The target was a bacterial DUF2185 domain-containing protein, possibly a single domain of it. Its site was a set of strands with exposed hydrophobic side chains, bordered by a short helix and by loops, one of them rich in aspartate.

Target sequence: MKFPFEDAPNMATITCCHVIDREKPILYVSHDADDGMWQFLCGEVHELEDGKIVSLYKIFDMDNTVGALYKMPCGYCAERAAVTEGWTIRKK

Starting nanobody (VHH): QVQLVETGGGLVQPGGSLRLSCTASGYSSVYAISNWVRQAPGKGLEWLSGINGDGDSKYYVDSVKGRFTISRDNAKNTLYLQMNSLQPDDTAVYFCARRDLATRREPPEIYWGQGTQVTVSS

In silico complex, binder last:
């Protein structure tokens, strides 16, 4: 599947250890207003120690369904109930 | 409440080295994801490097990779940037930033320092 983001594939993003360790799927995505950072998270309550930094390409390689959010502007977030469900996008 | 203070900037000749420090005070998680950001004269912000709370994941933009090293000392609540092989293009105000993970209810907060000037000139 073709990488749809306009951001560079090596752009840094934030995720949680639960996603990186493949324990939980990506269910919550934030495109942060202040700096354009993408966060790809499992959606559970986190401790700060859970945060990891990975490339945007690594996230897309792990779960290409996040590619549906490629046009989501800064200041918005997206949620879904499961990997097979569509995204609900809202302004934060 | 949270206050970040950068130190270690100054004037250095091309090829020189500097070490920047950023010490946090006030209520702040020691384990927050932290970044170095610079702004050259007349330019926008450039997010150079980041490090996660326990230091096991880091990133660098290509322009500084191999020359700059991010690290942290959580006992001192301090973030560092070791800058080697400095070039005139590295001239900028350097800021540290800390951020929280996003939550479903609130946008993540980013806390900024006031910046320290780095000038690389003959």
């Amino acid at each position: 599947m073709k990488f749809p983001f306009e951001d560079a594939p090596n752009m840094a993003t934030i995720t949680c250890c639960h996603v990186i360790d493949r324990e939980k799927p990506i269910l919550y995505v934030s495109h942060d207003a202040d700096d354009g950072m993408w966060q790809f998270l499992c959606g559970e309550v986190h401790e700060l120690e859970d945060g990891k930094i990975v490339s945007l390409y690594k996230i897309f390689d792990m779960d290409n369904t996040v590619g549906a959010l490629y046009k989501m502007p800064c200041g918005y977030c997206a949620e879904r109930a499961a990997v097979t469900e569509g995204w609900t996008i809202r302004k934060k | 409440q949270v206050q970040l203070v950068e130190t270690g900037g100054g004037l250095v000749q091309p090829g020189g080295s500097l070490r920047l420090s950023c010490t946090a005070s006030g209520y702040s998680s020691v384990y927050a994801i932290s970044n170095w950001v610079r702004q050259a004269p007349g330019k926008g912000l450039e997010w150079l490097s980041g490090i996660n709370g326990d230091g096991d994941s880091k990133y660098y933009v290509d322009s500084v990779k191999g020359r700059f090293t991010i690290s942290r000392d959580n006992a001192k609540n301090t973030l560092y940037l070791q800058m080697n092989s400095l070039q005139p293009d590295d001239t900028a105000v350097y800021f540290c930033a800390r951020r929280d993970l996003a939550t479903r209810r609130e946008p993540p907060e980013i806390y900024w320092g006031q910046g320290t000037q780095v000038t690389v000139s003959s």

Residues are numbered sequentially along each chain, not by an antibody scheme. All structures and outcomes here came from computer prediction, and none was measured in an assay.

In the starting design, the binder's CDR2 lay along target Gly51, Lys52 and Ile53. CDR3 stretched from the target's acidic loop (Asp32, Asp34 and Asp35) past Gln39 to its terminal Lys92. Every mutation was made in the binder, and each design was built on and compared with the running best, initially this starting design.

Ser57Phe, in CDR2, left predicted affinity about the same. Serine had hydrogen-bonded to the backbone of target Ile53, whereas phenylalanine lay against target Ala12, Ile53 and Val54. Binder Asp56 also lost its salt bridge to target Lys52, so new hydrophobic contact may have offset lost polar bonds. Serine was kept.

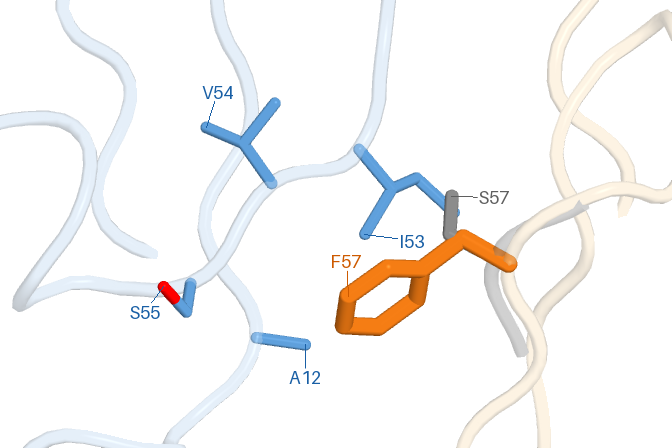
Ser57Phe with the old binder laid onto the new pose, showing the old side chain in gray, the new one in orange and target Ala12, Ile53, Val54 and Ser55 in blue. The close-ups each come from a single predicted structure, whose polar contacts are dashed; the text counts only contacts that most of the models share.

Ile51Asn, also in CDR2, was predicted to be harmful and was dropped. Both side chains only grazed target Ile53, and the binder even gained contacts elsewhere, so the interface did not explain the result. This position usually faces the nanobody core, where a polar amide may fit poorly.

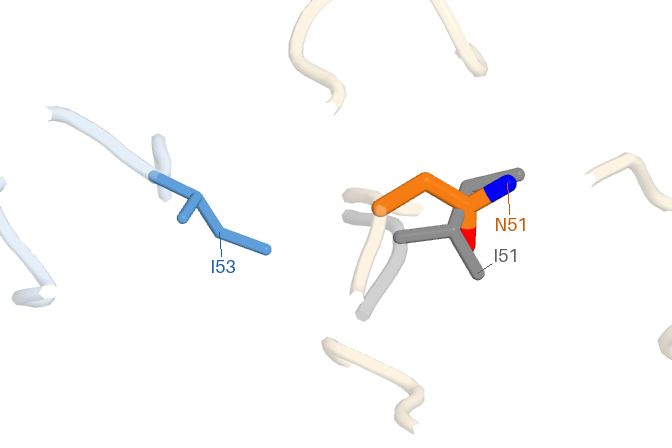
Ile51Asn beside target Ile53.

Predicted affinity decreased when Asp100Asn and Ala102Val were combined in CDR3. Position 100 stayed marginal, but valine lost alanine's packing and backbone hydrogen bond with target Gln39. The backbones of binder Thr103 and Glu106 also let go of target Lys92. The branched side chain may have displaced the loop, though neither mutation was tested alone. Both were discarded.

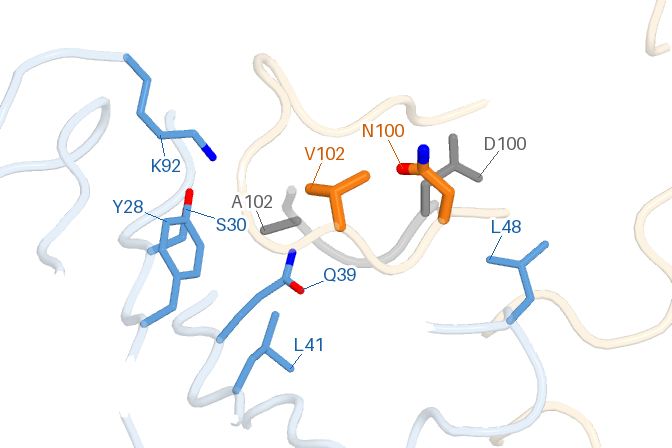
Ala102Val and Asp100Asn near target Tyr28, Gln39, Leu41 and Leu48.

Arg99Trp, in CDR3, was predicted to be very harmful. Arginine had rested on target Ile14 and Met37 while forming salt bridges with Asp32 and Asp35. The tryptophan could not be placed reliably, but a bulky neutral ring presumably suited this acidic spot poorly. The running best did not change.

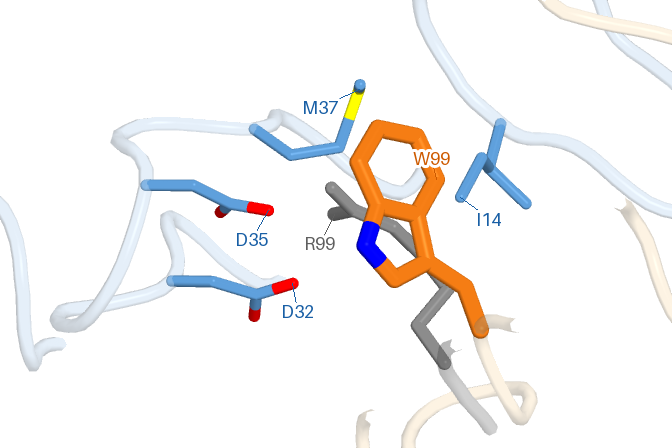
Arg99Trp with target Ile14, Asp32, Asp35 and Met37.

With Pro107Tyr, further along CDR3, predicted affinity decreased. Proline had only brushed target Lys92. Tyrosine sat on a different patch, against target Ile14, Leu48 and Gly51, with hydrogen bonds to Gln39, Glu47 and Gly51. Meanwhile binder Thr103 and Glu106 lost their bonds to target Lys92, suggesting a loop rearrangement that cost more than it returned. The mutation was not kept.

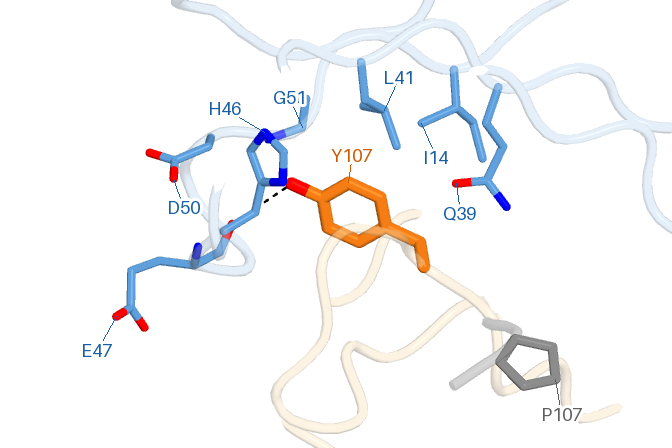
Pro107Tyr with the old binder laid onto the new pose, near target Ile14, Gln39, Glu47 and Gly51.

The design pairing Ser57Asp in CDR2 with Asp100His in CDR3 showed little change in predicted affinity and was not adopted. Aspartate gave up serine's hold on target Ile53, while histidine settled against target Leu48. Binder Asn52 moved its hydrogen bond from the backbone of target Gly51 to that of Ile53. These gains and losses may have cancelled.

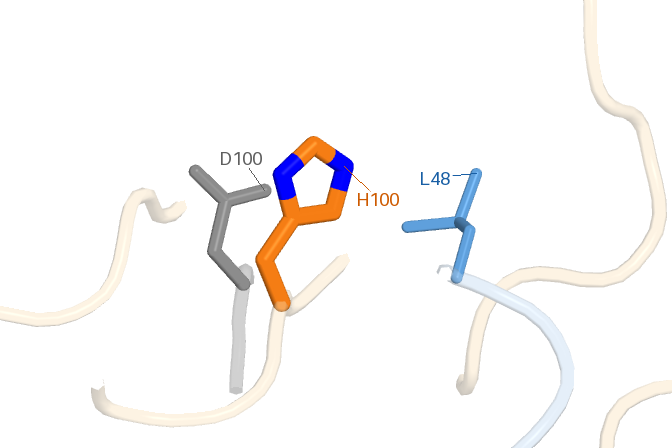
Asp100His beside target Leu48.

Ile51Val was predicted to be harmless but offered no gain, so isoleucine stayed. Contact with target Ile53 remained faint. Set beside the asparagine result, this suggested that hydrophobic character mattered here more than exact size.

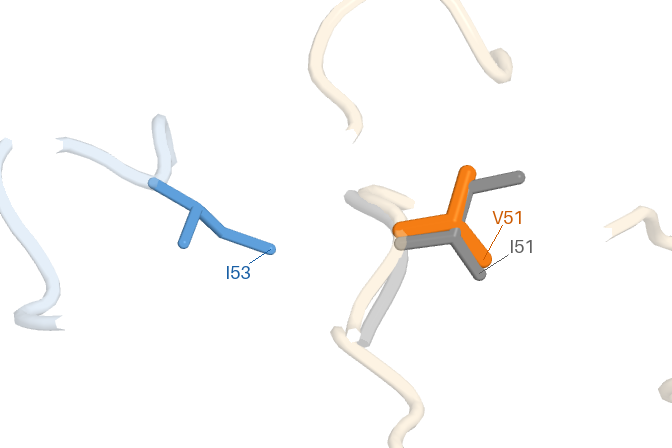
Ile51Val beside target Ile53.

Arg99Lys and Pro108Gly, made together in CDR3, increased predicted affinity and gave a new running best. Lysine preserved the salt bridges to target Asp32 and Asp35 and the contacts with Ile14 and Met37, and it also packed against Asp35. Glycine gave up proline's close contact with target Asp32, while the backbone of binder Asp100 gained a hydrogen bond to target Gln39. A slimmer cation or a more flexible loop may have improved the fit, but the two effects were not separated.

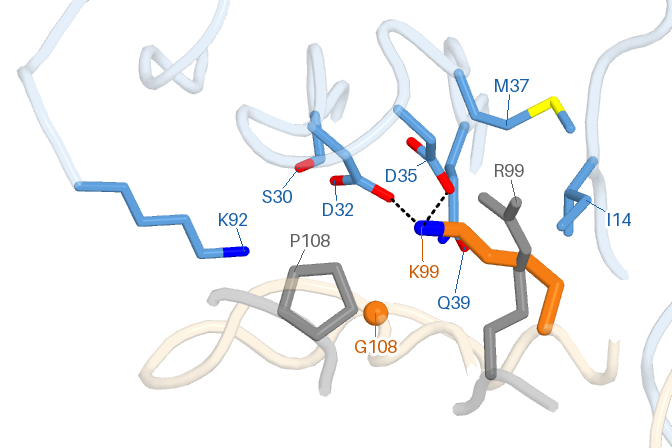
Arg99Lys and Pro108Gly among target Ile14, Asp32, Asp35, Met37 and Gln39.

In CDR1, Tyr31Met made no appreciable difference to predicted affinity. Tyrosine had leaned on Leu48 and Glu49 of the target helix, and methionine found no lasting contact, so that packing appeared to contribute little. Tyrosine was retained.

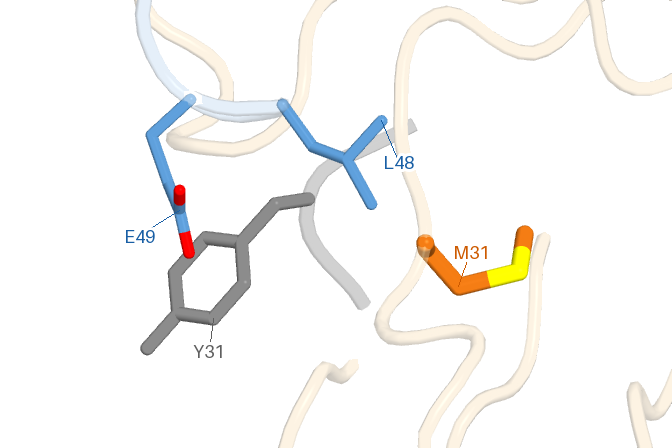
Tyr31Met near target Leu48 and Glu49.

Thr103Ser, in CDR3, was predicted to be harmless, and the running best stood. Both residues bonded to target Tyr28 and Lys92 through their own backbone, which probably explained why threonine's methyl group was dispensable.

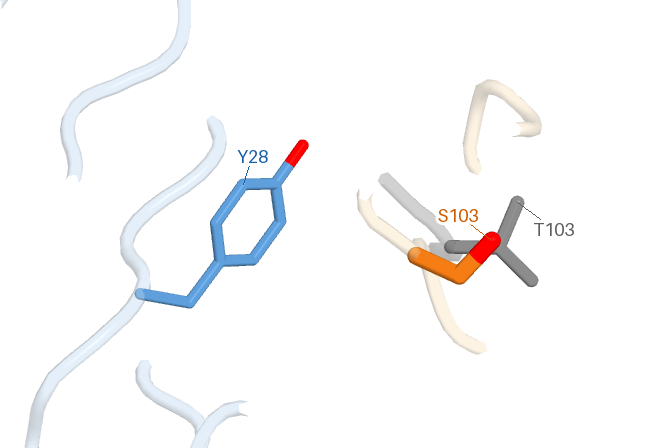
Thr103Ser beside target Tyr28.

Lys58Ile, in CDR2, was predicted to be helpful and was carried forward. Each side chain made only glancing contact with target Ile53, so the contacts gave no explanation. One possibility is that isoleucine, which favors strands, steadied the segment between binder Ser57 and Tyr59.

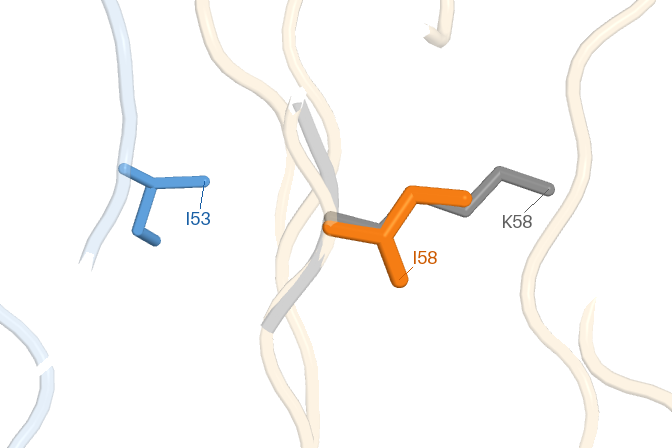
Lys58Ile beside target Ile53.

Asn35Asp, at the end of CDR1, sharply decreased predicted affinity and was rejected. Asparagine had scarcely reached target Ile53, and aspartate made no stable contact. Binder Ile33, Tyr59 and Lys99 lost packing against target Lys52, Met11 and Asp35, respectively. A negative charge in a probably sheltered position may have disturbed the surrounding side chains.

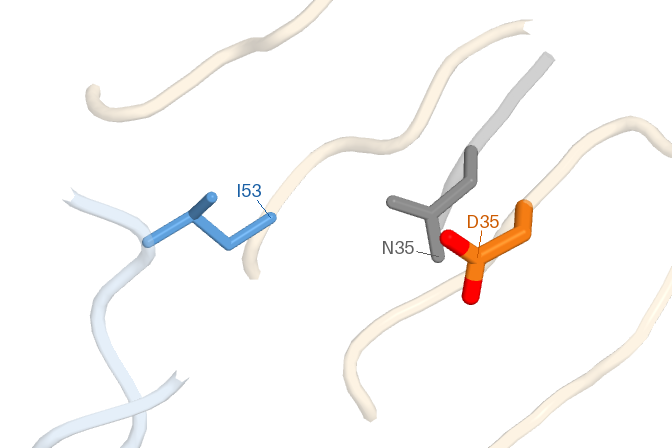
Asn35Asp near target Ile53.

Combining Ser29Pro in CDR1 with Arg104Trp in CDR3 was predicted to be very harmful. Position 29 had no consistent target contact before or after. Arginine had lain against target Tyr28 and Gly43, hydrogen-bonded to the Gly43 backbone and formed a salt bridge with Glu79. Tryptophan kept the backbone bond to target Arg90 but merely rested on Glu79. Those losses were a plausible cause, although an effect of proline could not be excluded. Neither mutation was kept.

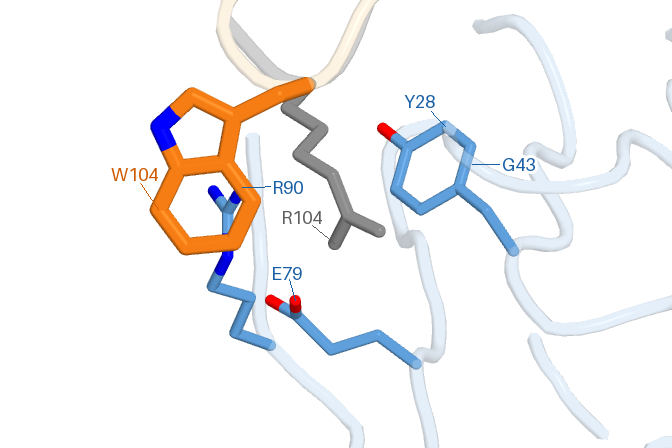
Arg104Trp with target Tyr28, Gly43, Glu79 and Arg90.

Pro107Arg brought a large decrease in predicted affinity and was set aside. Like proline, arginine only skimmed the target, near Ala33, Asp34 and Lys92, and it formed no salt bridge with the acidic loop. An unpaired positive charge near target Lys92 may have been the problem.

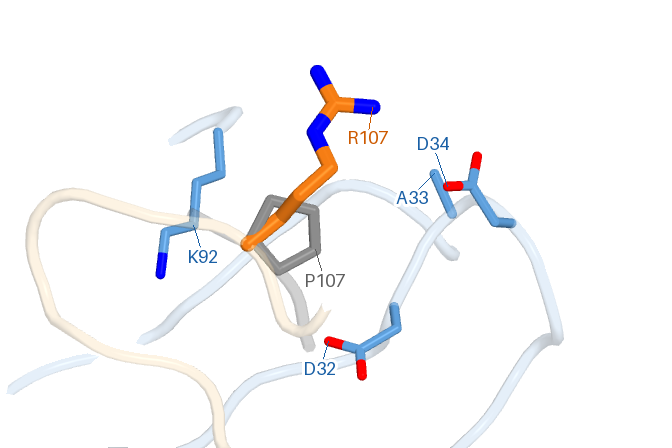
Pro107Arg near target Asp32, Ala33, Asp34 and Lys92.

Ser57Glu was predicted to be strongly harmful, so serine remained. Glutamate still touched target Lys52 but made no salt bridge with it, and the hydrogen bond to the target Ile53 backbone disappeared. Binder Asn52 also lost its bond to target Gly51. In the earlier, tolerated replacements of Ser57, Asn52 had picked up a bond to target Ile53 instead, and the lack of that compensation may have mattered.

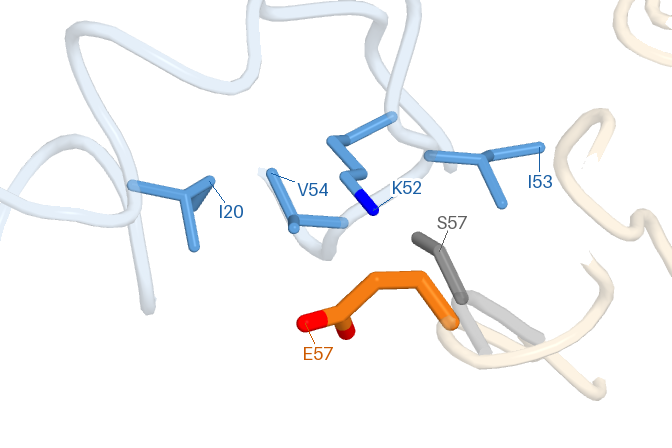
Ser57Glu with target Ile20, Lys52, Ile53 and Val54.

Predicted affinity increased with Pro107Asp, which joined the running best. Where proline had made little contact, aspartate formed a salt bridge with target Lys92 and a hydrogen bond to the backbone of Ala33. Binder Asp100 and Ala102 also gained packing against target Leu48 and Gln39, respectively. These gains apparently outweighed the nearby like charge of target Asp32. The contrast with arginine suggested that target Lys92 set the charge preference here.

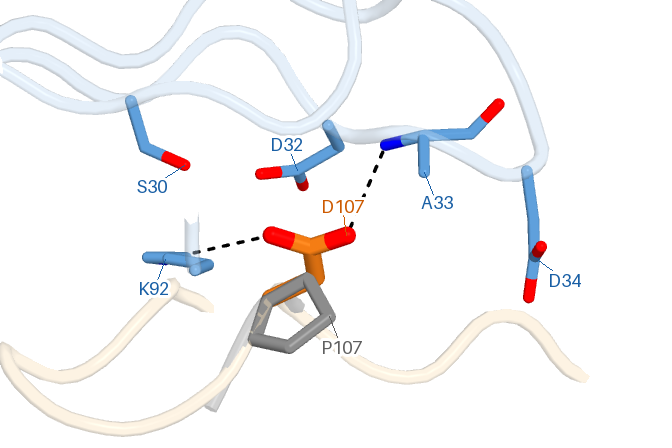
Pro107Asp near target Asp32, Ala33, Asp34 and Lys92.

A design carrying Gly50Ile in CDR2 and Gly108Lys in CDR3 had much lower predicted affinity and was dropped. Isoleucine reached target Ile53, but binder Trp47 came away from target Met37, and binder Tyr59 lost its hydrogen bond to target Asn10. Lysine lost the backbone bond that Gly108 had by then formed with target Asp32 and found no partner. Either position may have lacked room for a large side chain.

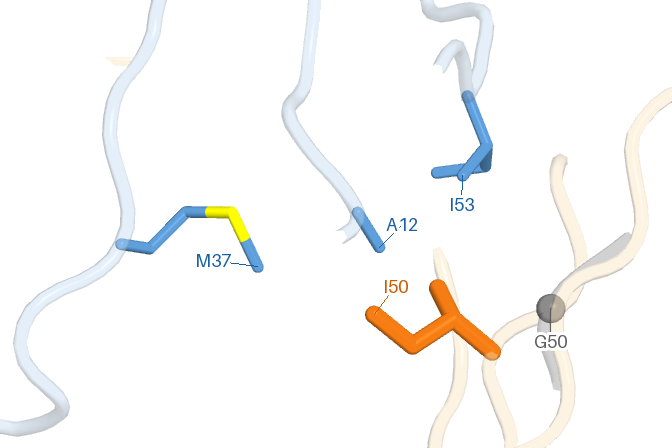
Gly50Ile with target Ala12, Met37 and Ile53.

Ser57Asp together with Ile110Lys, in CDR3, was predicted to be very harmful and was not retained. Lysine added a salt bridge to target Asp35, but aspartate lost the bond to the target Ile53 backbone, and binder Ile33, Trp47 and Tyr59 each shed some packing. As with glutamate, binder Asn52 gained no replacement bond. Because Ser57Asp had been tolerated in another combination, the decrease could not be assigned to it alone.

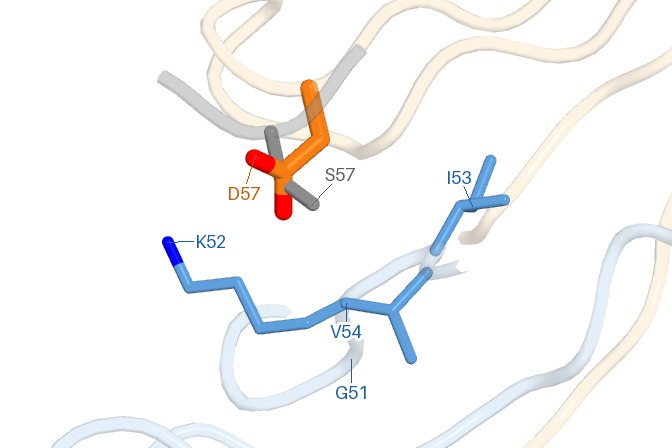
Ser57Asp with target Gly51, Lys52, Ile53 and Val54.

Tyr59Asn, in CDR2, decreased predicted affinity, and tyrosine stayed. The ring had spread across target Asn10, Met11, Ala12 and Ile53, and the residue had hydrogen-bonded to the backbones of Asn10 and Ala12. Asparagine kept only the packing against Ala12 and Ile53, probably because it was too short to span the patch.

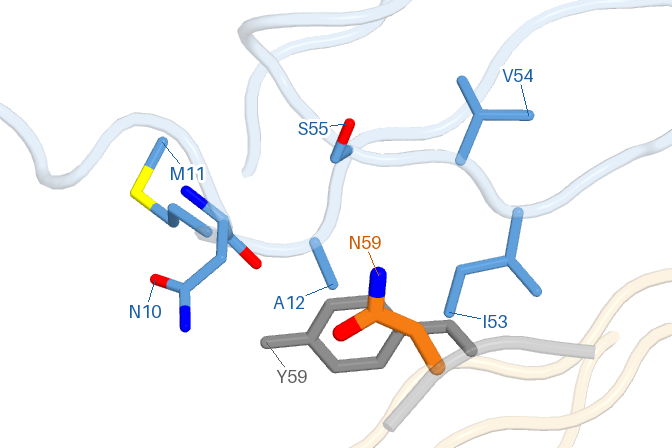
Tyr59Asn with target Asn10, Met11, Ala12 and Ile53.

The best design overall carried Lys58Ile, Arg99Lys, Pro107Asp and Pro108Gly. Its predicted affinity was far higher than that of the starting design, and its interface was modelled with confidence.

Final sequence: QVQLVETGGGLVQPGGSLRLSCTASGYSSVYAISNWVRQAPGKGLEWLSGINGDGDSIYYVDSVKGRFTISRDNAKNTLYLQMNSLQPDDTAVYFCARKDLATRREDGEIYWGQGTQVTVSS

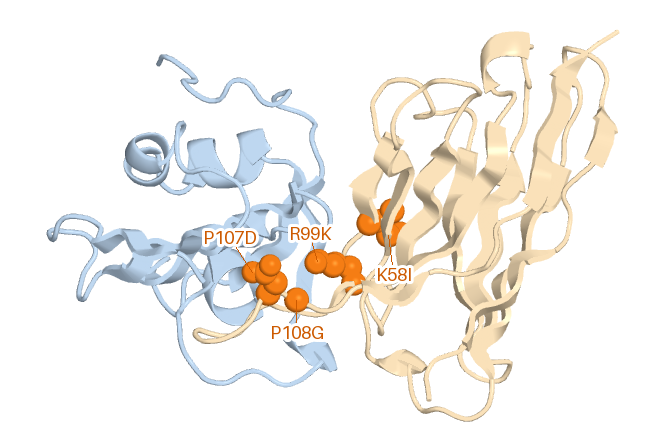
The whole final complex, with the target in pale blue, the binder in pale orange and the side chains that differ from the start as orange spheres.

Against this target, the predictions favored a CDR3 with precisely placed charges: Lys99 facing target Asp32 and Asp35, Arg104 reaching target Glu79, and Asp107 paired with target Lys92. They also favored keeping the loop's backbone bonded to target Tyr28, Asp32, Gln39 and Lys92. The small binder residues Ala102 and Gly108 suited that arrangement, though the evidence for them, as for Arg104 and for lysine over arginine at 99, came from paired mutations.

In CDR2, the predictions favored Tyr59 covering target Asn10 to Ala12, and hydrophobic side chains at binder positions 51 and 58 despite their minimal target contact. Position 57 was suited by serine bonded to the target Ile53 backbone, or about equally by phenylalanine. Binder positions 31 and 103 tolerated the changes tried. The predictions argued against tryptophan at 99, arginine or tyrosine at 107, aspartate at 35, glutamate at 57, asparagine at 51 or 59, and large side chains at 50 and 108 together.